# Side-chain substitutions in a minibinder against a PepSY-like protein

The starting design is a 64-residue minibinder of three helices, set against a beta-lactamase-inhibitor-like PepSY-like domain-containing protein from Sphingomonadaceae. All structures and changes in binding described here are computed, not measured.

Target sequence: MRYALVLSSGLLLMGAAAPSASYNIFPEQAVMNAAAVAPDGVKGVFELPVRATGRQGGWVYLNSQQDYRDPRNLTIAIPGAMADALAQRFGAELDQYLTGKTIAVRGEAKRVKIHFLADGRPTEKYYYQTHVRLTDPSLLTVEGEPVRY

Starting design: MLDEFFDLFGLDGDDEDWDDEAYEAFIDFQQAYIDALAENGPTSEEEVERIFRRVLREIKRKYQ

Modelled complex:
Amino acid sequence: MRYALVLSSGLLLMGAAAPSASYNIFPEQAVMNAAAVAPDGVKGVFELPVRATGRQGGWVYLNSQQDYRDPRNLTIAIPGAMADALAQRFGAELDQYLTGKTIAVRGEAKRVKIHFLADGRPTEKYYYQTHVRLTDPSLLTVEGEPVRY
Amino acid sequence: MLDEFFDLFGLDGDDEDWDDEAYEAFIDFQQAYIDALAENGPTSEEEVERIFRRVLREIKRKYQ
Repeated sequence: MRYALVLSSGLLLMGAAAPSASYNIFPEQAVMNAAAVAPDGVKGVFELPVRATGRQGGWVYLNSQQDYRDPRNLTIAIPGAMADALAQRFGAELDQYLTGKTIAVRGEAKRVKIHFLADGRPTEKYYYQTHVRLTDPSLLTVEGEPVRY
Repeated sequence: MLDEFFDLFGLDGDDEDWDDEAYEAFIDFQQAYIDALAENGPTSEEEVERIFRRVLREIKRKYQ
């Protein structure tokens, strides 16, 4: 019932025999599903537009919304070494290359606690974000581009 | 649309310390949005946006 948005991604490959039903999870579904099972995660393939990016602490973050605090947002968290590997694959800085693209990431979406700051220090106040940590460069693909190894 | 939430509490979207009411409103907003998604089962990006706007309006009324 709530998965109609999932169906659009699988149709591009129908030149072959019908594959097993594999549904991509969109950001809003990832947020809802991760909240329902927290502190556990939801495994799947997450499909999102990259509307904004950020860098912090040697990590690269890809966001499905312009503001990462948006309740609709899904964040892909990419460790620095992995971001370097992806940049080499694409021939460009990861955040420059991926902004405006639609990507698919195989992984686990988890609800995470984000603390509000006071004078640059974490406080007792917090809100939730939903993160997928990239664990291997091959698990990220760009829509309409072939996977290369 | 998140701009409208920030305007309600005089926030500019930076890493500022929020007062208790702004914090409570944001947590309320986040939870109400998740509940509305689960209840309505939207099938398009337009439906999600309509739900998000509706929930934001409800939060604005509650915290005015």

The binder's first helix rests L2 and F6 on the target loop spanning D67 to R72, and its long connecting loop reaches target F116, L117 and K125. The second helix supplies the most contacting residues: Y23, F26, I27 and Q30 line the target stretch from K125 to Y128, while F29 and Y33 cover target P71. From the third helix, V48 meets target E28, and F52 meets target P71 and R72. Each mutant is compared with the working design, the best one up to that point.

## 1. D17F

Computed against the starting design, D17F is flat for binding. In the binder's loop, D17 makes a backbone-to-backbone hydrogen bond with target L117, whereas phenylalanine only grazes that residue. Binder D15 takes over the bond, which may explain the even result. The substitution is not kept.

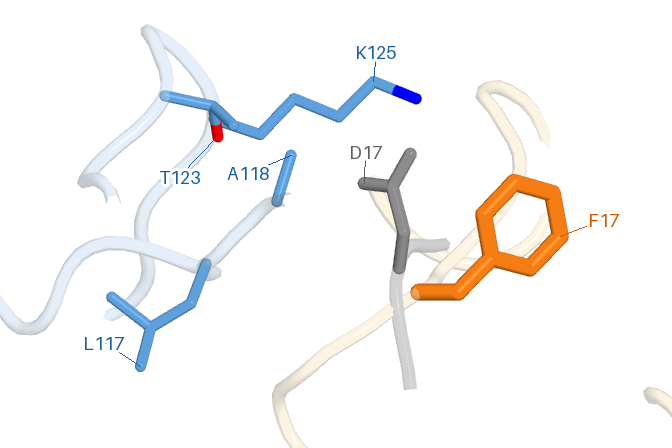
D17F near target L117, A118, T123 and K125, with the old side chain gray, the new one orange and target residues blue. In every panel, a dashed line is a polar contact in that particular model; the text counts only contacts that most of the models share.

## 2. Y23F/F26I

In the Y23F/F26I variant, predicted binding is weaker than in the starting design. Y23 lies against target F116, K125 and Y126, and F26 against target R69 and Y127. The pair removes a hydroxyl and a ring from the second helix, but the mutant cannot be placed reliably, so no new contacts explain the loss.

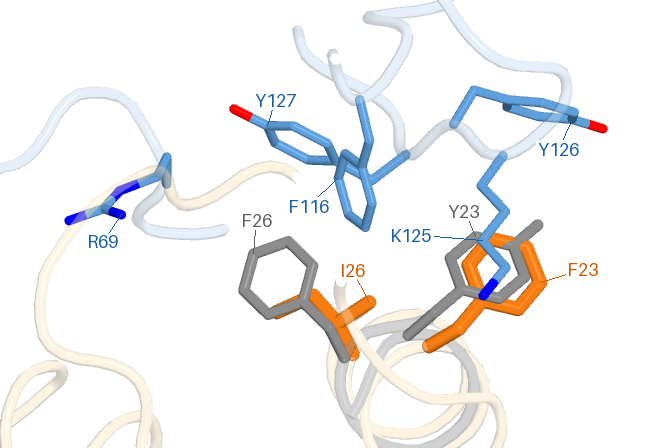
Y23F/F26I with target R69, F116, K125, Y126 and Y127.

## 3. Y23Q

Once Y23Q is introduced, the binder is predicted to bind far more tightly. Glutamine keeps the contacts with target F116 and K125 but gives up target Y126, and the pose shifts. Binder E24 gains a salt bridge to target K125, and binder F26 reaches target F116. A slimmer, flexible side chain plausibly allows a better seating, even though binder I27 leaves target Y127 and binder D17 approaches the like charge of target D119. This mutant becomes the working design.

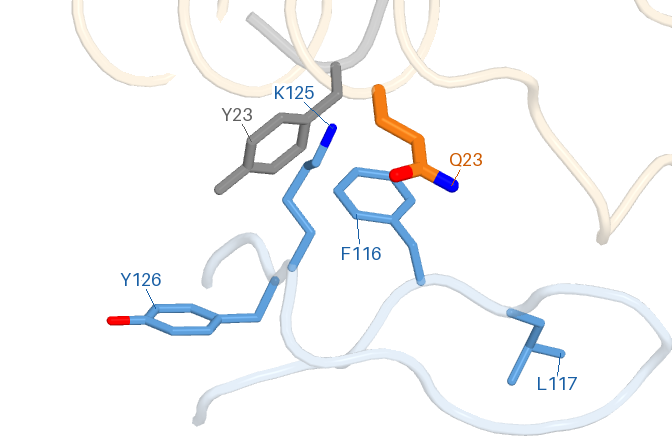
Y23Q with target F116, L117, K125 and Y126.

## 4. Q23L/F52Y

With Q23L/F52Y, the modelled binder holds the target less tightly. Leucine touches the same target residues as glutamine, F116 and K125, while tyrosine in the third helix keeps target P71 and R72 but loses D70. Binder W18 also leaves target F116. Either the lost amide or the added hydroxyl could be responsible, and neither change is kept.

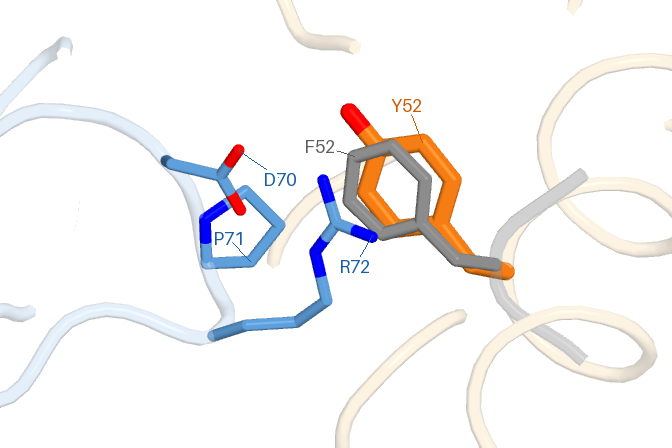
F52Y with target D70, P71 and R72.

## 5. D15E

Computed against the working design, D15E is negative for binding. The loop aspartate hydrogen-bonds to target R69 through its backbone; the longer glutamate instead forms a salt bridge with R69 and touches target F116. The pose shifts, however, and binder F26 loses F116. The new charge pair apparently does not repay the rearrangement.

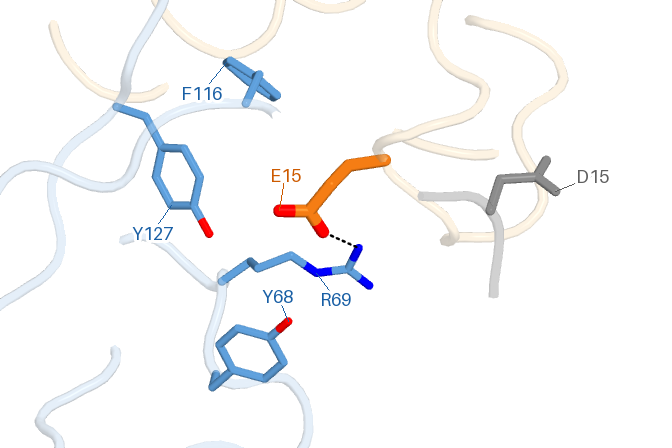
D15E with target Y68, R69, F116 and Y127, the old binder laid onto the new pose.

## 6. L2A/Y33S

In the L2A/Y33S variant, the computed bond with the target is weaker than in the working design. Alanine in the first helix loses target R69, though its backbone hydrogen-bonds to target D70. Serine in the second helix keeps target P71 but loses R72, and the pose shifts. Both substitutions remove bulk from the same target loop, so either may contribute.

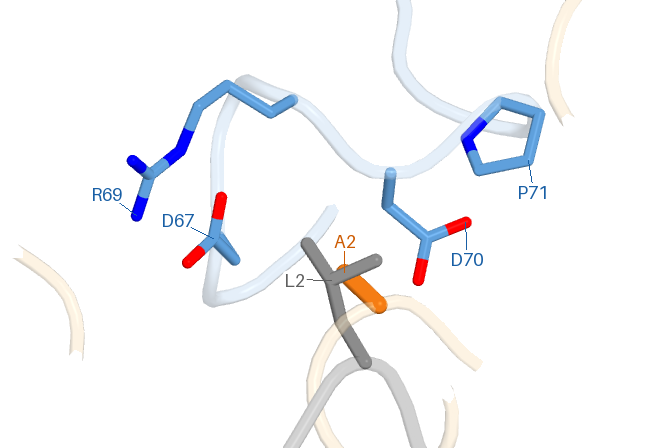
L2A with target D67, R69, D70 and P71.

## 7. Q30I/P42L

Once Q30I/P42L is introduced, the design becomes a weaker binder in the prediction. Q30 lies against target Y127 and Y128 and hydrogen-bonds to the Y128 backbone. Isoleucine, which has no polar group, loses all of this and touches target P71 instead. Leucine at loop position 42 adds target E28 to existing contacts with target Q29 and M32. The lost glutamine interactions seem the likelier cause, although they are not isolated.

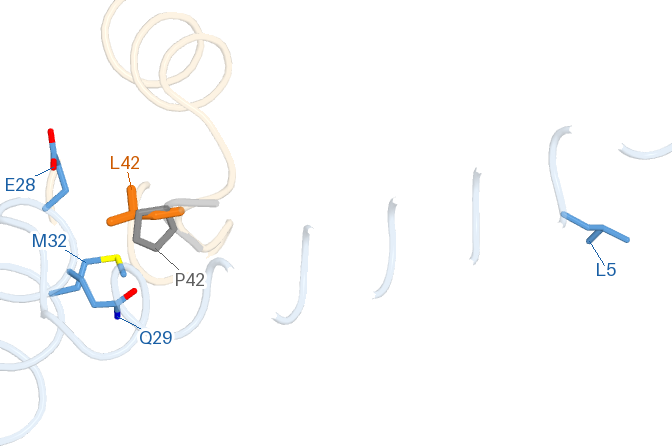
P42L with target L5, E28, Q29 and M32.

## 8. F26Y

With F26Y, predicted binding is less tight. Phenylalanine sits among target R69, F116 and Y127. Tyrosine keeps the two aromatic partners, adds target P71, and trades packing on R69 for a hydrogen bond to its backbone. Burying a hydroxyl may cost more here than that bond returns, and F26 stays.

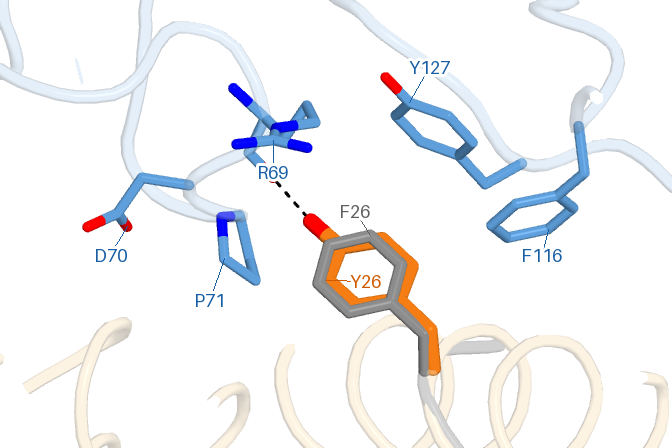
F26Y with target R69, D70, P71, F116 and Y127.

## 9. G13Y/F52T

Computed against the working design, G13Y/F52T is negative for binding. Loop position 13 keeps its backbone hydrogen bond to target R69, and the new ring adds no contact. Threonine gives up the hold of F52 on target D70 and P71 and scarcely reaches R72. That lost coverage is a plausible cause, though replacing a flexible glycine may also matter.

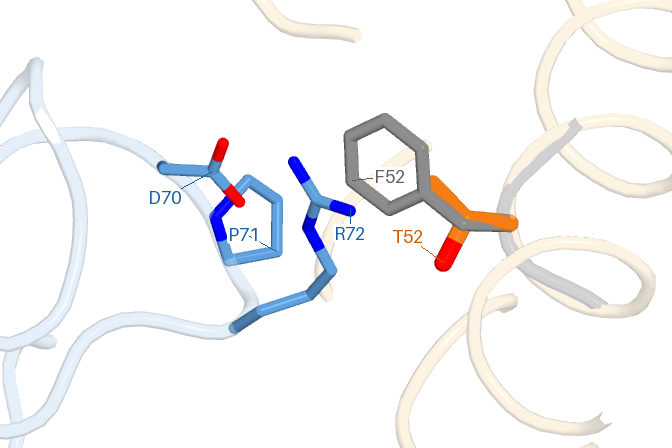
F52T with target D70, P71 and R72.

## 10. E16K/F26K

In the E16K/F26K variant, the interaction is predicted to be weaker than in the working design. Loop residue 16 almost loses its contact with target L117. K26 still lies along target F116 and Y127 and hydrogen-bonds to the target R69 backbone, but it puts a positive charge beside an arginine and offers no ring. Binder D20 also loses its salt bridge with target K125.

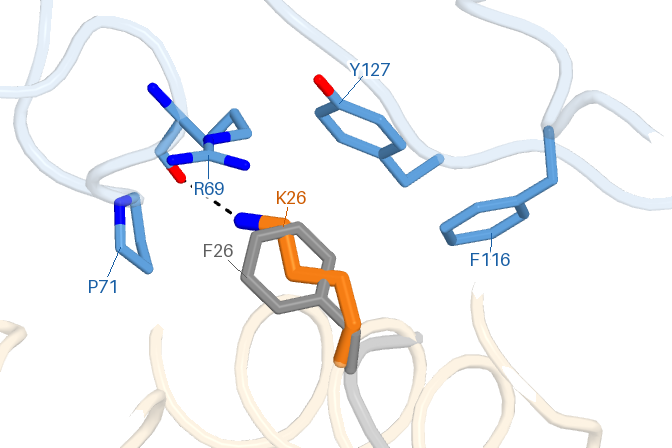
F26K with target R69, P71, F116 and Y127.

## 11. Q30F/I34Y

Once Q30F/I34Y is introduced, the modelled binder becomes far weaker. Phenylalanine touches target P71, Y127 and Y128 but cannot make the hydrogen bond to the Y128 backbone. One helical turn along, tyrosine presses on target V31 and Y128, where isoleucine only brushed the surface. Two new rings may crowd this site, and the result again suggests that nonpolar contact does not replace the Q30 amide.

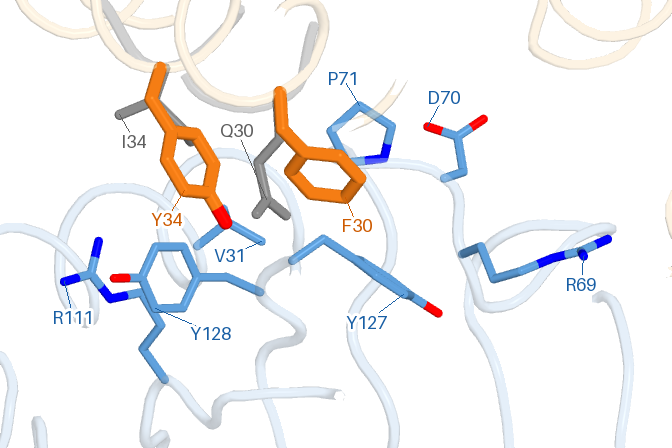
Q30F/I34Y with target V31, R69, D70, P71, R111, Y127 and Y128.

## 12. Y33D

With Y33D, the binder is predicted to bind far less tightly. Tyrosine spans target P71 and R72, whereas aspartate touches only the proline and makes no salt bridge with the arginine. Binder F26 also loses target F116. This single substitution suggests that the site needs a broad ring, which a short charged group cannot replace.

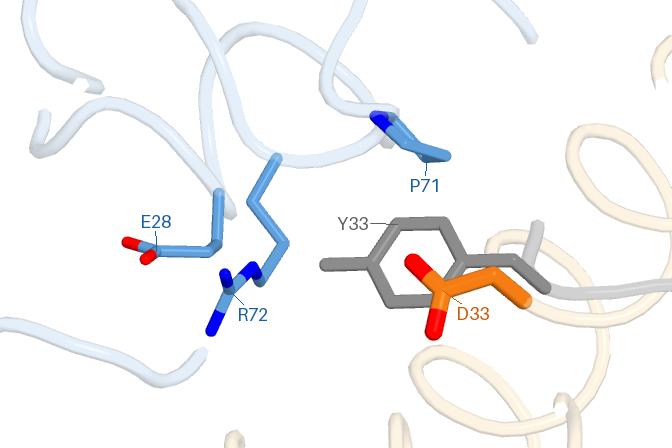
Y33D with target E28, P71 and R72.

## 13. A38L

Computed against the working design, A38L is flat for binding. Alanine in the second helix hardly reaches target M32, while leucine rests on both M32 and target A36. Elsewhere, binder L2 loses target R69 and binder F52 loses target D70. The site evidently has room for bulk without rewarding it, and alanine stays.

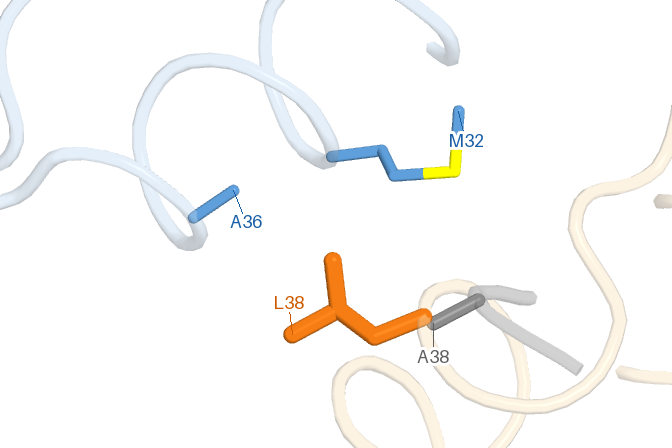
A38L with target M32 and A36.

## 14. E16L/F26K

In the E16L/F26K variant, computed binding is weaker than in the working design. Leucine preserves the contact with target L117, and lysine touches target R69, F116 and Y127 while hydrogen-bonding to the R69 backbone. The salt bridge from binder D20 to target K125 is again lost. Two different residues at position 16 give the same outcome, pointing toward the shared lysine.

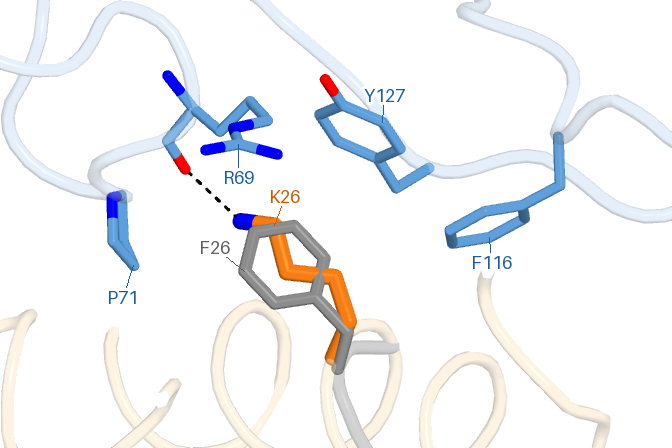
F26K with target R69, P71, F116 and Y127.

## 15. Y33F/A38L

Once Y33F/A38L is introduced, the design is predicted to be neither a tighter nor a weaker binder. Phenylalanine covers target P71 and R72 as tyrosine does, and leucine again meets target M32 and A36. Since A38L alone is neutral, the hydroxyl at position 33 appears dispensable so long as the ring remains. The pair is not carried forward.

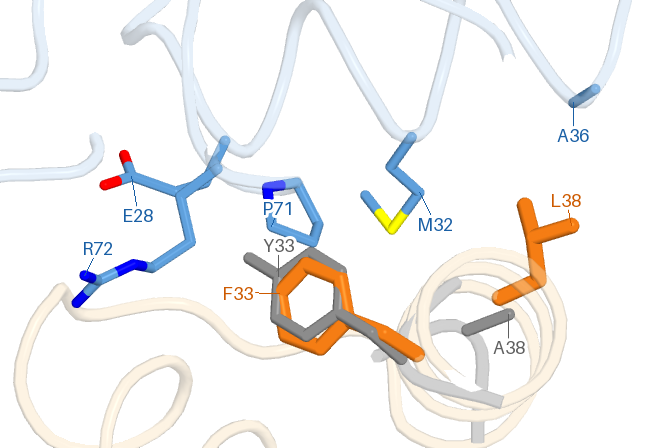
Y33F/A38L with target E28, M32, A36, P71 and R72.

## 16. D20E

With D20E, the modelled binder holds the target about as tightly. The salt bridge from the start of the second helix to target K125 fades to a slight touch. Binder E24 may be partner enough for that lysine, and binder D17 regains its backbone bond with target L117. The working design is unchanged.

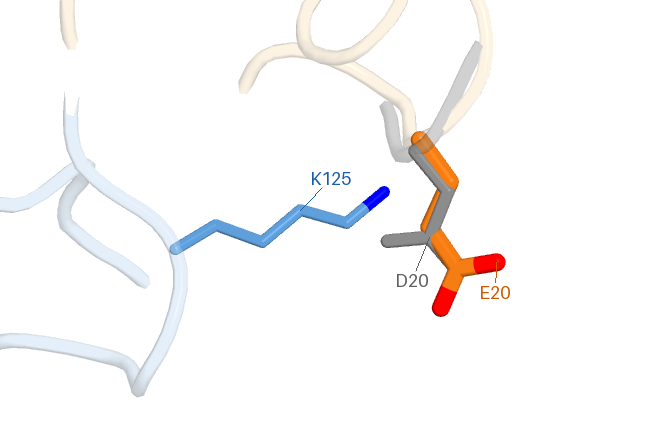
D20E with target K125.

## 17. D20Q/F29I

Computed against the working design, D20Q/F29I is negative for binding. Glutamine replaces the salt bridge to target K125 with a hydrogen bond, and isoleucine largely withdraws from target P71, which F29 covers. Binder Q30 also loses target Y127. Because D20E gives up the bridge without penalty, the missing ring is the stronger suspect, though removing the charge may contribute.

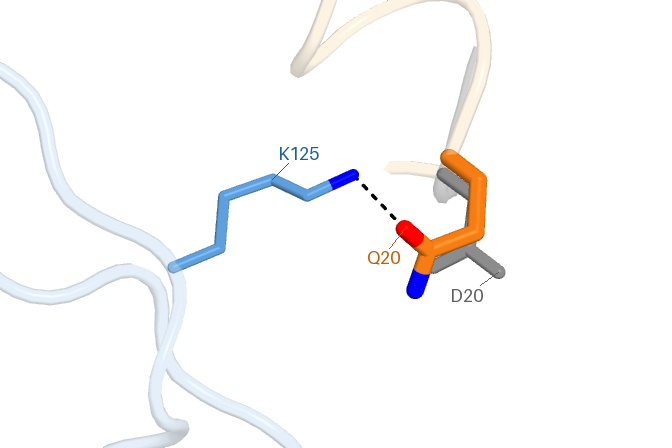
D20Q with target K125.

## 18. E16F

In the E16F variant, predicted binding is about as strong as in the working design. Glutamate rests on target L117, while phenylalanine makes only a glancing contact. Position 16 thus seems tolerant, which further implicates F26K in the earlier pairs. Glutamate is retained.

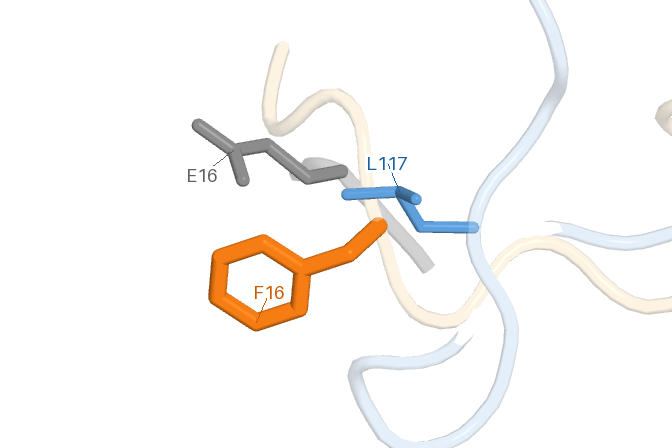
E16F with target L117.

## 19. L2I/F6Y

Once L2I/F6Y is introduced, the design becomes a tighter binder in the prediction. Isoleucine keeps the contacts with target D67, R69 and D70. Tyrosine stays on D67 and adds a hydrogen bond to it, while leaving R69, which binder W18 now touches. A hydroxyl suits a neighboring carboxylate and may account for the gain, but neither substitution is tested alone. Both are carried forward.

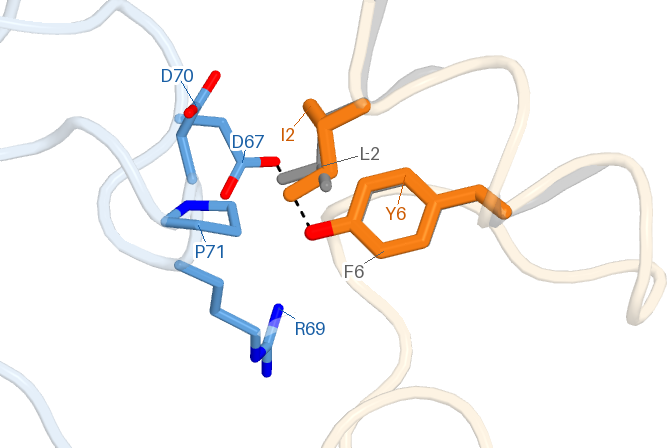
L2I/F6Y with target D67, R69, D70 and P71.

## The final design and the target's preferences

The best design overall is L2I/F6Y/Y23Q. It is predicted to bind far better than the starting design, and its interface is modelled with confidence.

Final design: MIDEFYDLFGLDGDDEDWDDEAQEAFIDFQQAYIDALAENGPTSEEEVERIFRRVLREIKRKYQ

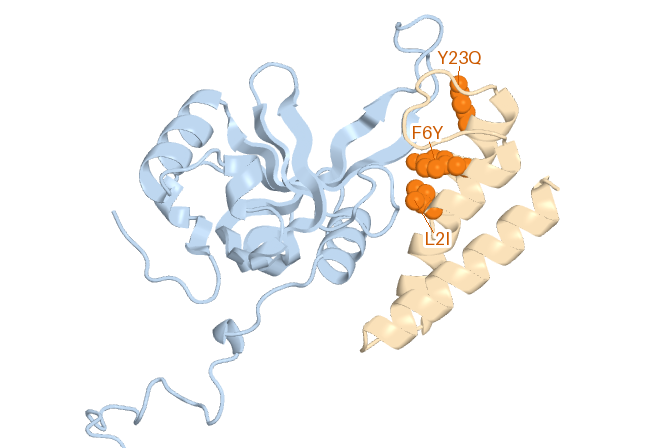
The final complex, with the target pale blue, the binder pale orange and side chains that differ from the start as orange spheres.

The predictions favor aromatic cover over the target loop from R69 to R72. Binder position 33 needs a ring, either tyrosine or phenylalanine, and position 26 does best with phenylalanine among target R69, F116 and Y127. Phenylalanines at 29 and 52 also seem worth keeping, although they are changed only in pairs.

Polar groups are favored at specific sites. Glutamine at binder position 23, beside target F116 and K125, gives the largest predicted gain, and glutamine at 30 can hydrogen-bond to the target Y128 backbone. Tyrosine at 6, together with isoleucine at 2, suits the region around target D67. Acidic residues at binder positions 20 and 24 complement target K125, though the bridge from 20 appears dispensable.

Binder positions 16, 17 and 38 accept the larger nonpolar residues tried singly, without predicted benefit. The predictions argue against a short or charged residue at 33, a hydroxyl or positive charge at 26, nonpolar replacements at 30 and a longer acid at 15. A new hydrogen bond or salt bridge is not enough in itself, particularly when it displaces existing packing around target R69 and F116.